# Reading an antibody interface on a bacterial Aha1-like domain

## The target and its site

The target is a bacterial protein with an activator of Hsp90 ATPase homologue 1/2-like C-terminal domain, and the sequence shown may be only one domain of it. The family is named after Aha1, which stimulates the ATPase of the chaperone Hsp90.

Target sequence: MMQADQNFTTTFSVDRTPQEAFQAITDVRGWWSQEVEGVTDQVGGEFDYHYKDVHRCRVRVTELVPGRKVAWRVLENYFDFIDDQAEWKDTEVVFEISEKEGGAEIHFTHVGLVPQYECYDVCTNAWGGYIGGSLRNLINTGTGQPNPKENGNAPEHQHAATVQRAKRSPQATDLAATGSTGV

The site combines two kinds of surface. Acidic residues (D53, D80, D83, E118, D121) are scattered across loops and the start of a helix. Between and beside them lie nonpolar and aromatic residues: Y51 and V54 on strands, F81 on a loop, and V122, A126 and Y130 on a helix.

The binder is an antibody Fv, numbered sequentially along each chain.

Starting design: VH: QVQLQESGPGLVKPSETLSVTCTVSGGSVGRKRIAWGWIRQPPGKGLEWIGSILGSGSTYYNPSLKSRVTISVDTSKNQFSLKLSSVTAADTAVYYCARLHGPYDLRDGTSKYSYVRHWGQGTLVTVSS VL: DIQMTQSPSTLSASVGDSVTITCRASQSISNLLAWYQQKPGKAPKLLIYKANILQSGVPSRFSGSGSGTEFTLTISSLQPDDFATYYCQQYLSLPLTFGQGTKLEIK

Here is the predicted structure of the unmutated complex.
């Protein structure tokens, strides 16, 4: 019971259906980074993420259950601020979606991201911003706060946790601050 | 695993400059966001943080020593160094180099708020006429 | 500057005892506290960071607790290897500051 409780997890509710949440989660460019390269929405698909010279990773989509689950495996990772580059490698990122009255609940878990890791504080703060802020806004309003595109060939761009007021429908929520560090 | 080894003269005359160099293996001093530091311990006494340097070259010094301290990085030799000017007998201590770790904060771009993850073995520097 | 005060300065105990060392900060440091062990003639060694997270390779008989201004290091079932000097250190703000140390001696 106790061992799995060390993995980083966060949970939030949205005013949209489980299928709408599922579609937004698989639209990784909509909430994590506009420069994600590769396939984010098919089992076996692989994509690359980067943020400036701080963070880069390659990820495989391992499970998609429409309206219920998205899972990834981290294949490669580099953090410029730690010594142990094996911390994220072979970890799993899991989104679980459940139906709730009036919408859906998303339970995010990074299996293998534990407090003993050098990267933990940085990574959990960043996930809080991306998952609890950007992704939640993407689901509820259709607009997230992914890292913006950089000029052309620049490797890892500024990790901007940006509070933005996106174009809104009458029901749009305020943007959450995503000024956390890189993931 | 990162390993740290101090070297330098063990004896320094009063009013002169104390110099200690740390050679790093198992890691690179040129990584911009990695912090390295100097801590000293007078014989029989406690620990004092002298200062820190990032691989980027950014430095942070203890205000009590700030006017006398220079910390620098030599990436070609994978070393970082301490110079402490105008020394007195009060500067006699074991000098430790250190690999520092702490939360990286994107807003200020540093890991300067840190604890010591790895210590060198230390080198005694005696200030004596 | 944030002053760190340890108590007691010296502590005598026997193998098999449990002991507690206290560290107080002059202002809140949240959980940004580390503990070190130092044996005579040796460099300090990291035991605990973030007040209660054991560094890899540190035996589970070591534990830390506290937040804000009051922190403790507890060593249960003392072993001969545990007789050393212990230091706390805050890393909320610069300058980084250490406690004055607690010497744990064999009774």
């Amino acid at each position: 019971m106790m061992q799995a409780d060390q993995n980083f997890t966060t949970t939030f509710s949205v005013d949209r259906t489980p299928q709408e949440a599922f579609q937004a989660i698989t639209d990784v460019r909509g909430w994590w980074s506009q420069e994600v390269e590769g396939v984010t929405d098919q089992v076996g698909g692989e994509f690359d993420y980067h943020y400036k010279d701080v963070h880069r990773c390659r990820v495989r989509v391992t499970e998609l259950v429409p309206g219920r689950k998205v899972a990834w495996r981290v294949l490669e990772n580099y953090f410029d601020f730690i010594d142990d580059q094996a911390e994220w490698k072979d970890t799993e990122v899991v989104f679980e979606i459940s139906e709730k009255e009036g919408g859906a609940e998303i339970h995010f878990t990074h299996v293998g991201l534990v407090p003993q890791y050098e990267c933990y504080d940085v990574c959990t703060n960043a996930w809080g911003g991306y998952i609890g802020g950007s992704l939640r806004n993407l689901i509820n309003t259709g607009t997230g706060q992914p890292n913006p595109k950089e000029n052309g060939n620049a490797p890892e761009h500024q990790h901007a946790a940006t509070v933005q007021r996106a174009k809104r429908s009458p029901q749009a929520t305020d943007l959450a601050a995503t000024g956390s560090t890189g993931v | 695993q990162v390993q740290l080894q101090e070297s330098g003269p063990g004896l320094v005359k009063p009013s002169e400059t104390l110099s200690v160099t740390c050679t790093v293996s198992g890691g690179s001093v040129g990584r911009k966001r990695i912090a390295w530091g100097w801590i000293r311990q007078p014989p029989g006494k406690g620990l004092e943080w002298i200062g820190s340097i990032l691989g980027s070259g950014s430095t942070y010094y203890n205000p009590s020593l700030k006017s006398r301290v220079t910390i620098s990085v030599d990436t070609s030799k994978n070393q970082f160094s301490l110079k402490l000017s105008s020394v007195t007998a009060a500067d006699t201590a074991v000098y430790y180099c250190a690999r520092l770790h702490g939360p990286y904060d994107l807003r200020d771009g540093t890991s300067k708020y840190s604890y010591v993850r790895h210590w060198g073995q230390g080198t005694l520097v005696t200030v004596s006429s | 500057d944030i002053q760190m005060t340890q108590s007691p300065s010296t502590l005598s105990a026997s193998v098999g005892d449990s002991v507690t060392i206290t560290c107080r900060a002059s202002q809140s440091i949240s959980n940004l506290l580390a503990w070190y062990q130092q044996k005579p003639g040796k460099a300090p060694k990291l035991l605990i960071y973030k007040a209660n997270i054991l560094q890899s390779g540190v035996p589970s008989r070591f534990s830390g607790s506290g937040s804000g201004t009051e922190f403790t290091l507890t060593i249960s079932s003392l072993q001969p290897d545990d007789f050393a000097t212990y230091y706390c250190q805050q890393y909320l703000s610069l300058p980084l500051t250490f406690g004055q140390g607690t010497k744990l001696e064999i009774k």

Structures and binding effects alike are computed, not measured, and they may be mistaken.

## The third heavy-chain loop and the D53/D80 pocket

The first mutant carried heavy-chain Y113->P, in the long third loop (CDR-H3). The starting design had no reliable modelled pose, so the contacts of Y113 could not be read. The modelled interaction got much stronger, and this mutant became the template. P113 itself held no lasting contact with the target, so contacts do not explain the gain; proline restricts a backbone, and a stiffer loop is one possible reason.

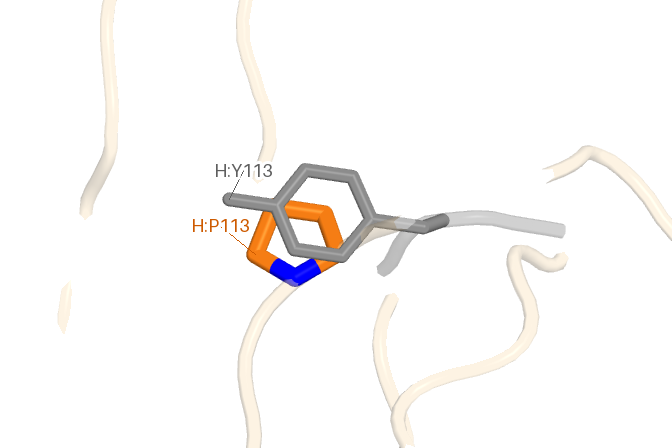
Close-up of heavy-chain Y113->P, with the old side chain gray and the new one orange; no target residue (blue) is close enough to be drawn. The close-ups each come from a single predicted structure, whose polar contacts are dashed; the text goes by what most predictions agree on, which may be fewer bonds.

The next replacement was heavy-chain R33->Q, in the first loop (CDR-H1). In the template, R33 formed salt bridges with target D53 and D80 and lay against V54, D80 and F81. The predicted interaction became much weaker, and the template was kept. The model no longer gave a dependable pose, so Q33 had no contacts to compare. Glutamine is polar but uncharged, which probably cost the pairing with the two aspartates.

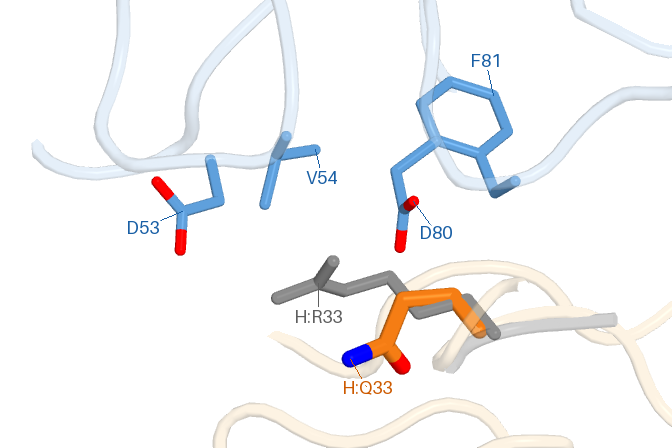
Close-up of heavy-chain R33->Q near target D53, V54, D80 and F81.

## The E118 edge

Heavy-chain R117, near the end of CDR-H3, packed against target E118 and formed a salt bridge with it. One mutant carried R117->Q. Its modelled interaction was much weaker than the template's, which remained in place. Again no trustworthy pose emerged. The lost positive charge opposite E118 is the likely reason.

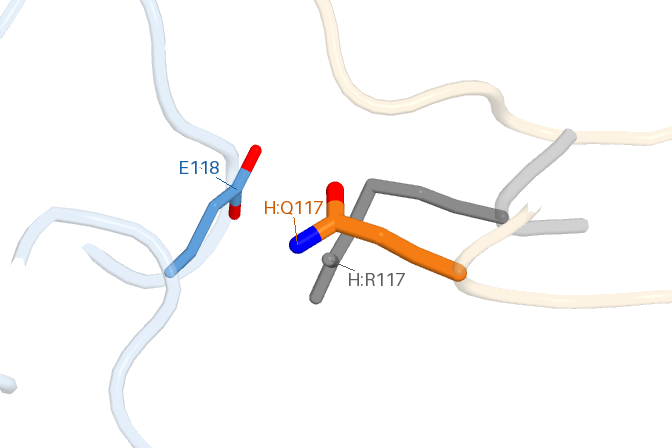
Close-up of heavy-chain R117->Q beside target E118.

Another mutant put a nonpolar side chain there, R117->V, removing the same salt bridge and packing. The predicted interaction weakened, though less severely than with glutamine, and the template was unchanged. The pose shifted and V117 kept no lasting contact. Valine also lacks the charge to pair with E118; why it was less damaging than glutamine is not clear from the contacts.

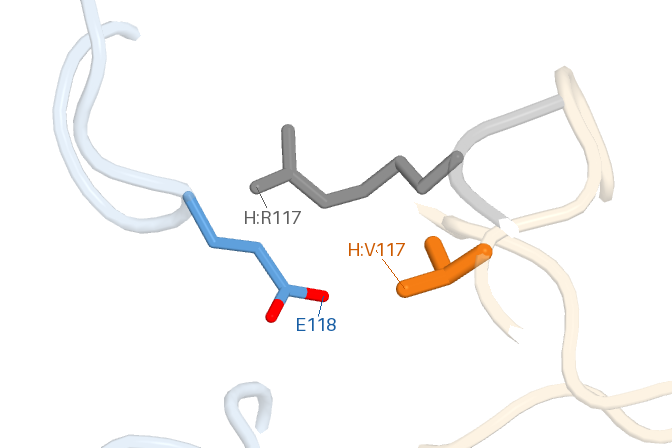
Close-up of heavy-chain R117->V beside target E118.

## The tip of the third loop

Two replacements were then made together, heavy-chain Y104->L + R107->L. Y104 had packed on target V54, F81 and V122, while R107 had no stable contact. The modelled interaction got weaker, so the template stayed. In a shifted pose, L104 only grazed V122 and N125, and L107 only grazed T181 and G182. H101 gained a side-chain hydrogen bond to the backbone of E118. Losing the broad aromatic surface of Y104 may have mattered, but the pair cannot be separated.

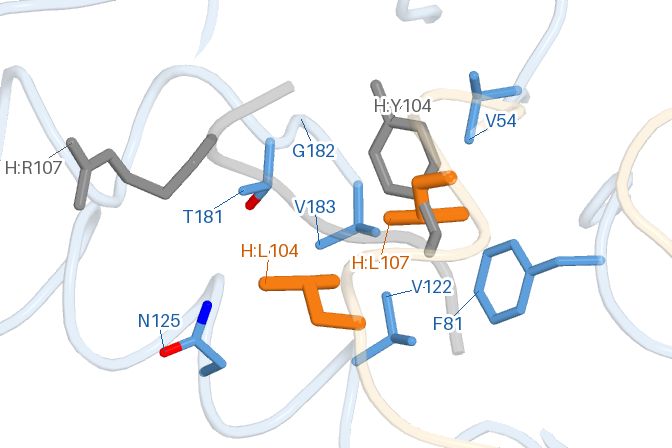
Close-up of heavy-chain Y104->L + R107->L, the old binder laid onto the new pose, with target V54, F81, V122, N125 and T181 among the residues drawn.

Heavy-chain L106->M followed. L106 had packed on target T181. The predicted interaction was essentially unchanged, and the template was retained. The pose moved, and M106 packed on V122 and A126 instead. H101 and H118 gained hydrogen bonds to E118 and D83, while heavy-chain V2 lost its packing on D83 and light-chain Y49 its bond to the backbone of P115. These gains and losses may have offset one another.

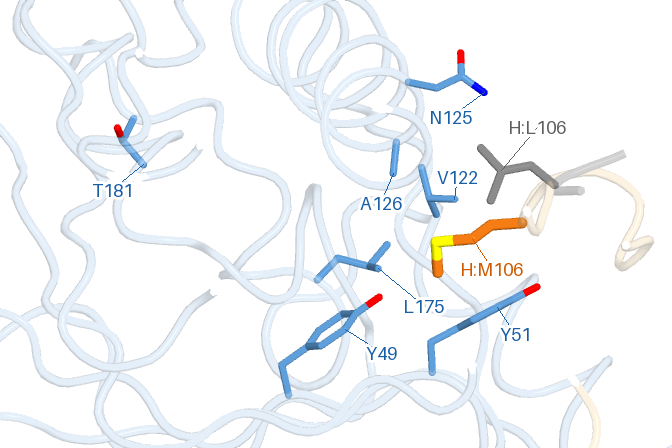
Close-up of heavy-chain L106->M, with target V122, N125, A126 and T181 among the residues drawn.

The next mutant paired heavy-chain R33->Y + L106->F. As before, R33 bridged D53 and D80 and packed on V54, D80 and F81, and L106 touched T181. The modelled interaction got stronger, and the double mutant became the template. Y33 hydrogen-bonded to D53, packed on D53, V54, D80 and F81, and made a backbone hydrogen bond to D80. F106 reached Y51, V122 and A126. Aromatic side chains suit this mix of nonpolar and polar surface, but the gain belongs to the pair, not to either replacement alone.

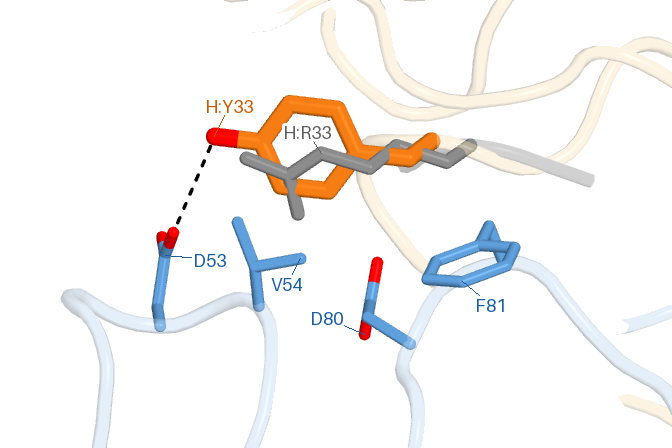
Close-up of heavy-chain R33->Y, with target D53, V54, D80 and F81.

## Between D83 and E118, and back to D53

Heavy-chain R99, at the start of CDR-H3, made salt bridges with both D83 and E118. The replacement was R99->S. The predicted interaction fell sharply, and the template did not change. The pose shifted and S99 had no lasting contact with the target. Serine is short and uncharged, so it probably could not replace either salt bridge.

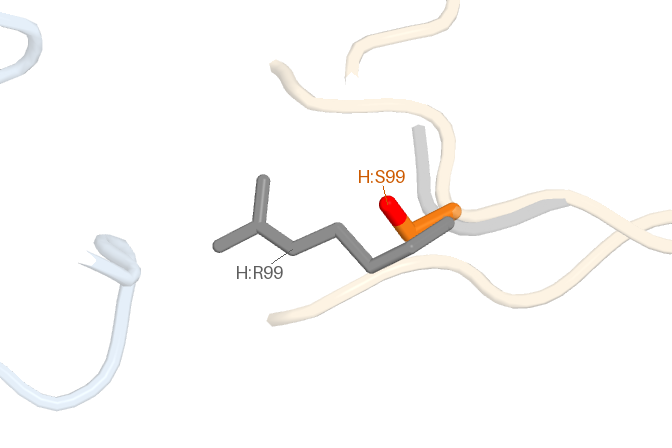
Close-up of heavy-chain R99->S, the old binder laid onto the new pose; no target residue is close enough to be drawn.

Heavy-chain Y33->I tested the new tyrosine, with its contacts to D53, V54, D80 and F81. The modelled interaction became weaker, and Y33 stayed in the template. I33 still packed on V54, D80 and F81 and kept the backbone bond to D80, but lost both contacts with D53; F106 also let go of Y51 and V122. Isoleucine has neither a hydroxyl nor an aromatic ring, a plausible reason for the loss.

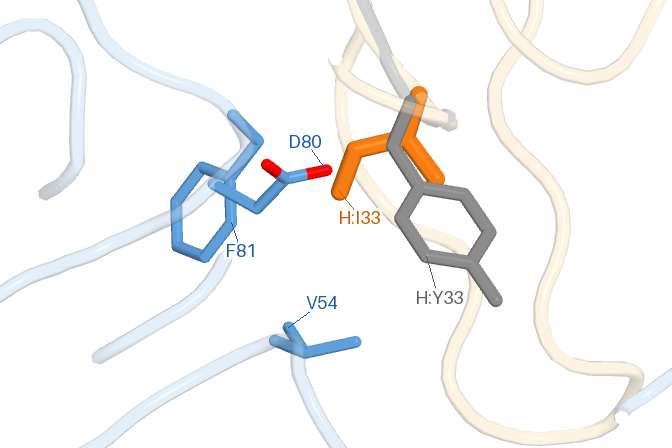
Close-up of heavy-chain Y33->I, the old binder laid onto the new pose, with target V54, D80 and F81.

## The helix around A126 and Y130

Heavy-chain R107->F returned to the loop tip, where R107 had no stable contact with the target. The predicted interaction strengthened, and F107 entered the template. It packed on A126, G129, Y130 and G179 and made a backbone hydrogen bond to T181. F106 added contacts with V54 and H55, and H101 a hydrogen bond to D121, although Y33 lost its side-chain contacts with D53. A large nonpolar ring probably suits this helix surface better than an idle charge.

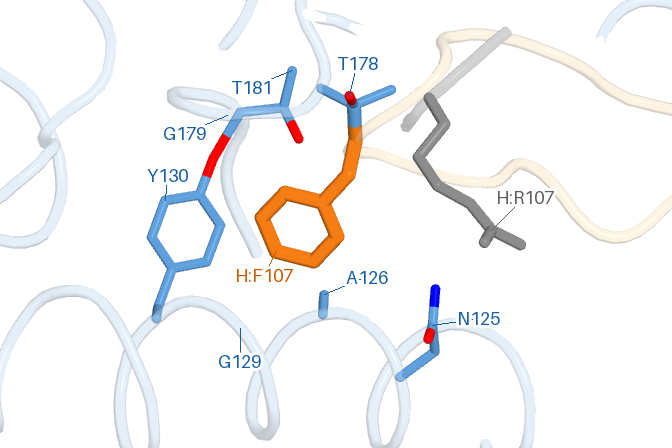
Close-up of heavy-chain R107->F, the old binder laid onto the new pose, with target A126, G129, Y130, G179 and T181 among the residues drawn.

## The acidic pockets again

Heavy-chain Y33->R brought back the original residue in the changed surroundings. Y33 now packed on V54, D80 and F81, with a backbone bond to D80. The modelled interaction got weaker, so tyrosine remained. R33 formed salt bridges with D53, D80 and E156, yet neighboring R31 lost packing on D80, and K32 lost its packing on D53 and backbone bond to D80. Perhaps crowding a third positive charge beside R31 and K32 cost more than the new bridges gave.

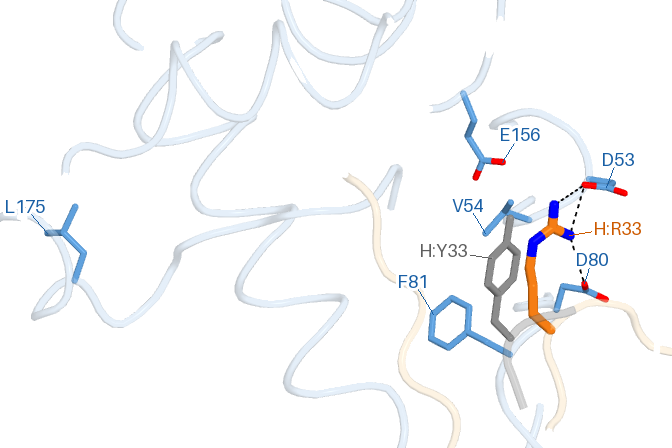
Close-up of heavy-chain Y33->R, with target D53, V54, D80, F81 and E156 among the residues drawn.

Heavy-chain R99->Y again removed the arginine that bridged D83 and E118. The predicted interaction became much weaker, and R99 was kept. In a shifted pose, Y99 packed on D83 and hydrogen-bonded to its backbone, but did not touch E118. H101 lost D121, and F106 lost V54 and H55. As tyrosine is uncharged, it likely could not stand in for an arginine serving two acids.

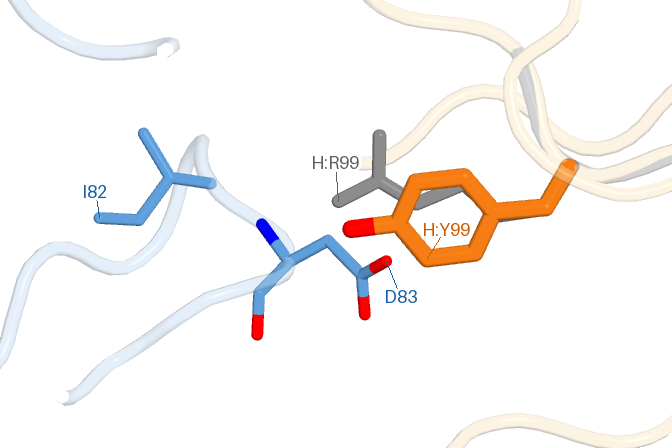
Close-up of heavy-chain R99->Y, the old binder laid onto the new pose, with target I82 and D83.

## The loop tip and the second heavy-chain loop

Heavy-chain D105->S replaced a residue that made only slight contact with target N125. The modelled interaction weakened, and D105 stayed. S105 had no lasting contact, and in the shifted pose H101 lost D121 while F106 lost H55 and F81. D105's own faint contact does not account for the result; the disturbed neighbors may.

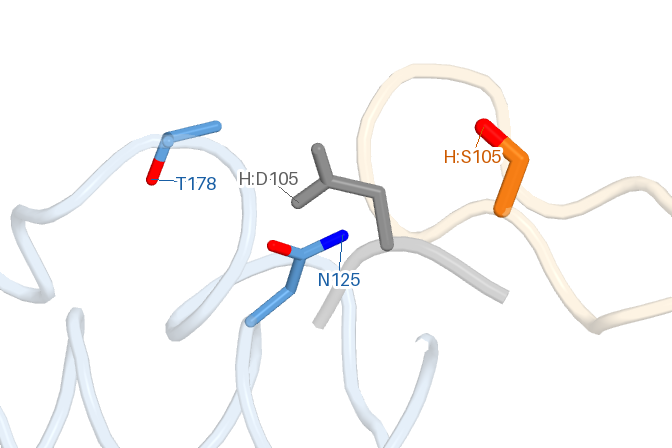
Close-up of heavy-chain D105->S near target N125 and T178.

Heavy-chain L54->F lay in the second loop (CDR-H2), where L54 made no stable contact. The predicted interaction got stronger, and this mutant became the template. F54 did not touch the target steadily either. Y33 regained its hydrogen bond and packing at D53, while F106 gave up contacts with T181, G182 and V183. Any benefit would seem to be indirect, and the contacts do not settle how it arose.

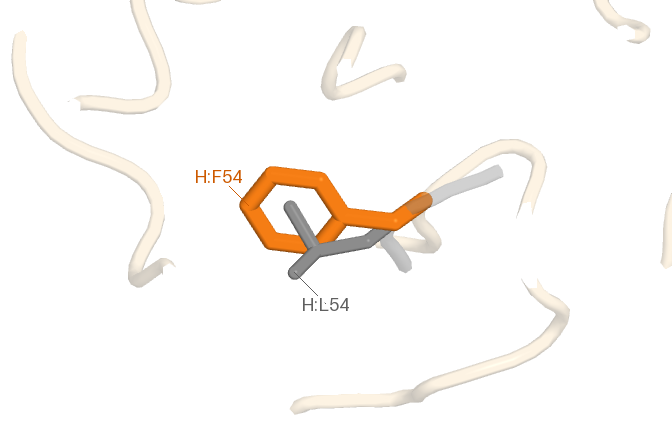
Close-up of heavy-chain L54->F; no target residue is close enough to be drawn.

## The aromatic pair and E118

Heavy-chain F107->D changed the ring that packed on A126, G129 and Y130. The modelled interaction became far weaker, and F107 was retained. D107 had no stable contact, and in the moved pose R31 lost its salt bridge with D80 and H101 its bond to D121. A small, negatively charged side chain is probably a poor substitute for a nonpolar ring here.

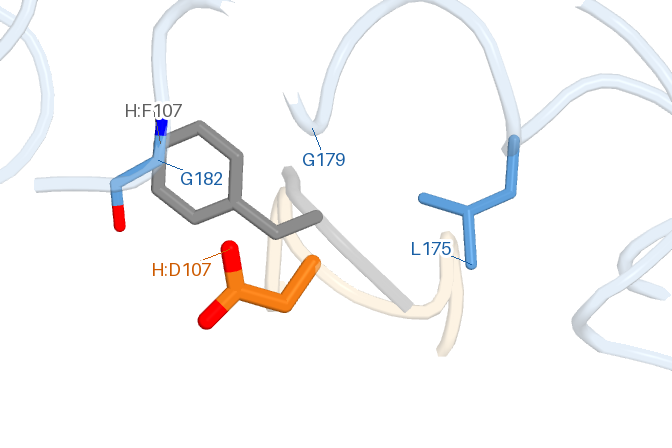
Close-up of heavy-chain F107->D, the old binder laid onto the new pose, with target L175, G179 and G182.

The next mutant joined heavy-chain F106->Q + R117->L. F106 had packed on Y51, V54, H55, F81, V122 and A126, and R117 had bridged E118. The predicted interaction dropped sharply, leaving the template as it was. Q106 moved to S180 and T181; L117 still packed on E118 but without the salt bridge. H101 lost its bonds to E118 and D121. Lost aromatic surface and lost charge could both contribute, and their shares are unknown.

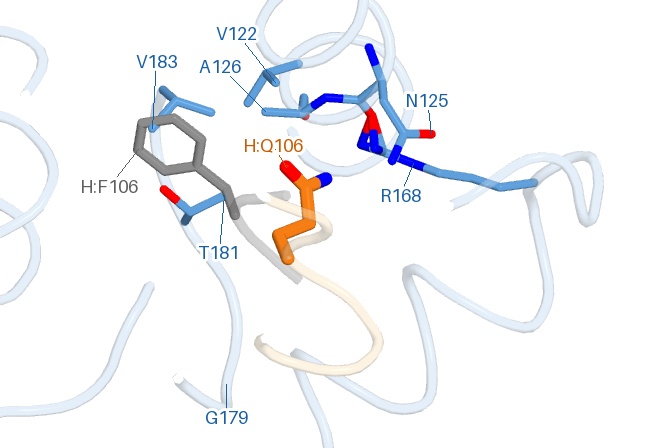
Close-up of heavy-chain F106->Q, with target V122, A126, G179 and T181 among the residues drawn.

## The second light-chain loop

Light-chain N52->G, in CDR-L2, altered a residue with no stable target contact. The modelled interaction stayed about the same, and the template was not replaced. G52 made no lasting contact either, which fits a position outside the working interface.

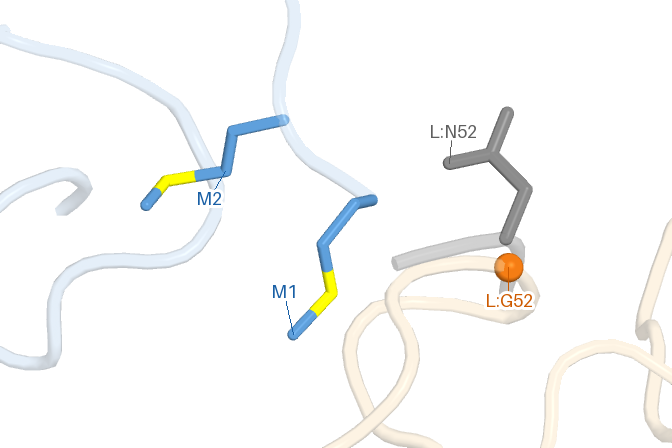
Close-up of light-chain N52->G near target M1 and M2.

## The final design

The overall best was the mutant that added heavy-chain L54->F, carrying Y113->P, R33->Y, L106->F, R107->F and L54->F together. Its modelled interaction was much stronger than that of the starting design.

Final design: VH: QVQLQESGPGLVKPSETLSVTCTVSGGSVGRKYIAWGWIRQPPGKGLEWIGSIFGSGSTYYNPSLKSRVTISVDTSKNQFSLKLSSVTAADTAVYYCARLHGPYDFFDGTSKPSYVRHWGQGTLVTVSS VL: DIQMTQSPSTLSASVGDSVTITCRASQSISNLLAWYQQKPGKAPKLLIYKANILQSGVPSRFSGSGSGTEFTLTISSLQPDDFATYYCQQYLSLPLTFGQGTKLEIK

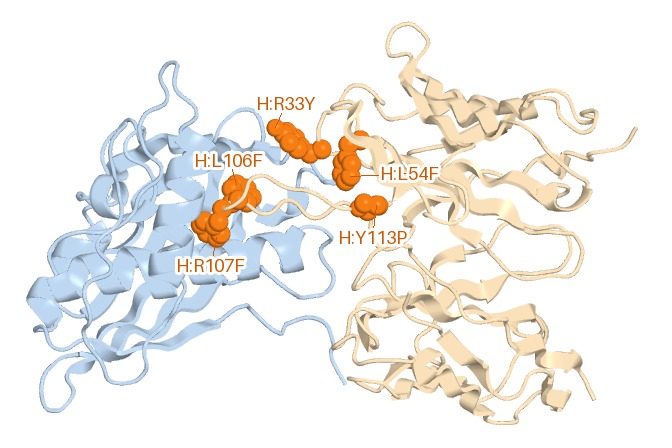
The whole final complex, target pale blue and binder pale orange, with the side chains that differ from the start as orange spheres.

## What this target wants from a binder

The predictions favor positive charge facing the target's acids. Heavy-chain R99, between D83 and E118, tolerated neither serine nor tyrosine. R117, at E118, lost ground as glutamine or valine, and also as leucine when F106 changed too. R31, K32 and H101 contact D80, D53, E118 and D121 in the final model, but were never varied themselves.

They also favor aromatic side chains over the nonpolar surface. At 107, phenylalanine was preferred to arginine and aspartate. At 106, phenylalanine looks suitable for the patch from Y51 to A126, though both its arrival and its removal were paired with other changes. Y104 probably helps in the same way, with the same caution. At 33, tyrosine was preferred to isoleucine and arginine once the rest of the loop had changed, and it can both pack and hydrogen-bond at D53.

What to avoid, on these predictions, is uncharged side chains at 99 and 117, a negative charge at 107, and the assumption that more salt bridges always help. Positions 113 and 54 add a caution: residues that do not touch the target can still shift the predicted outcome, for reasons the contacts do not reveal.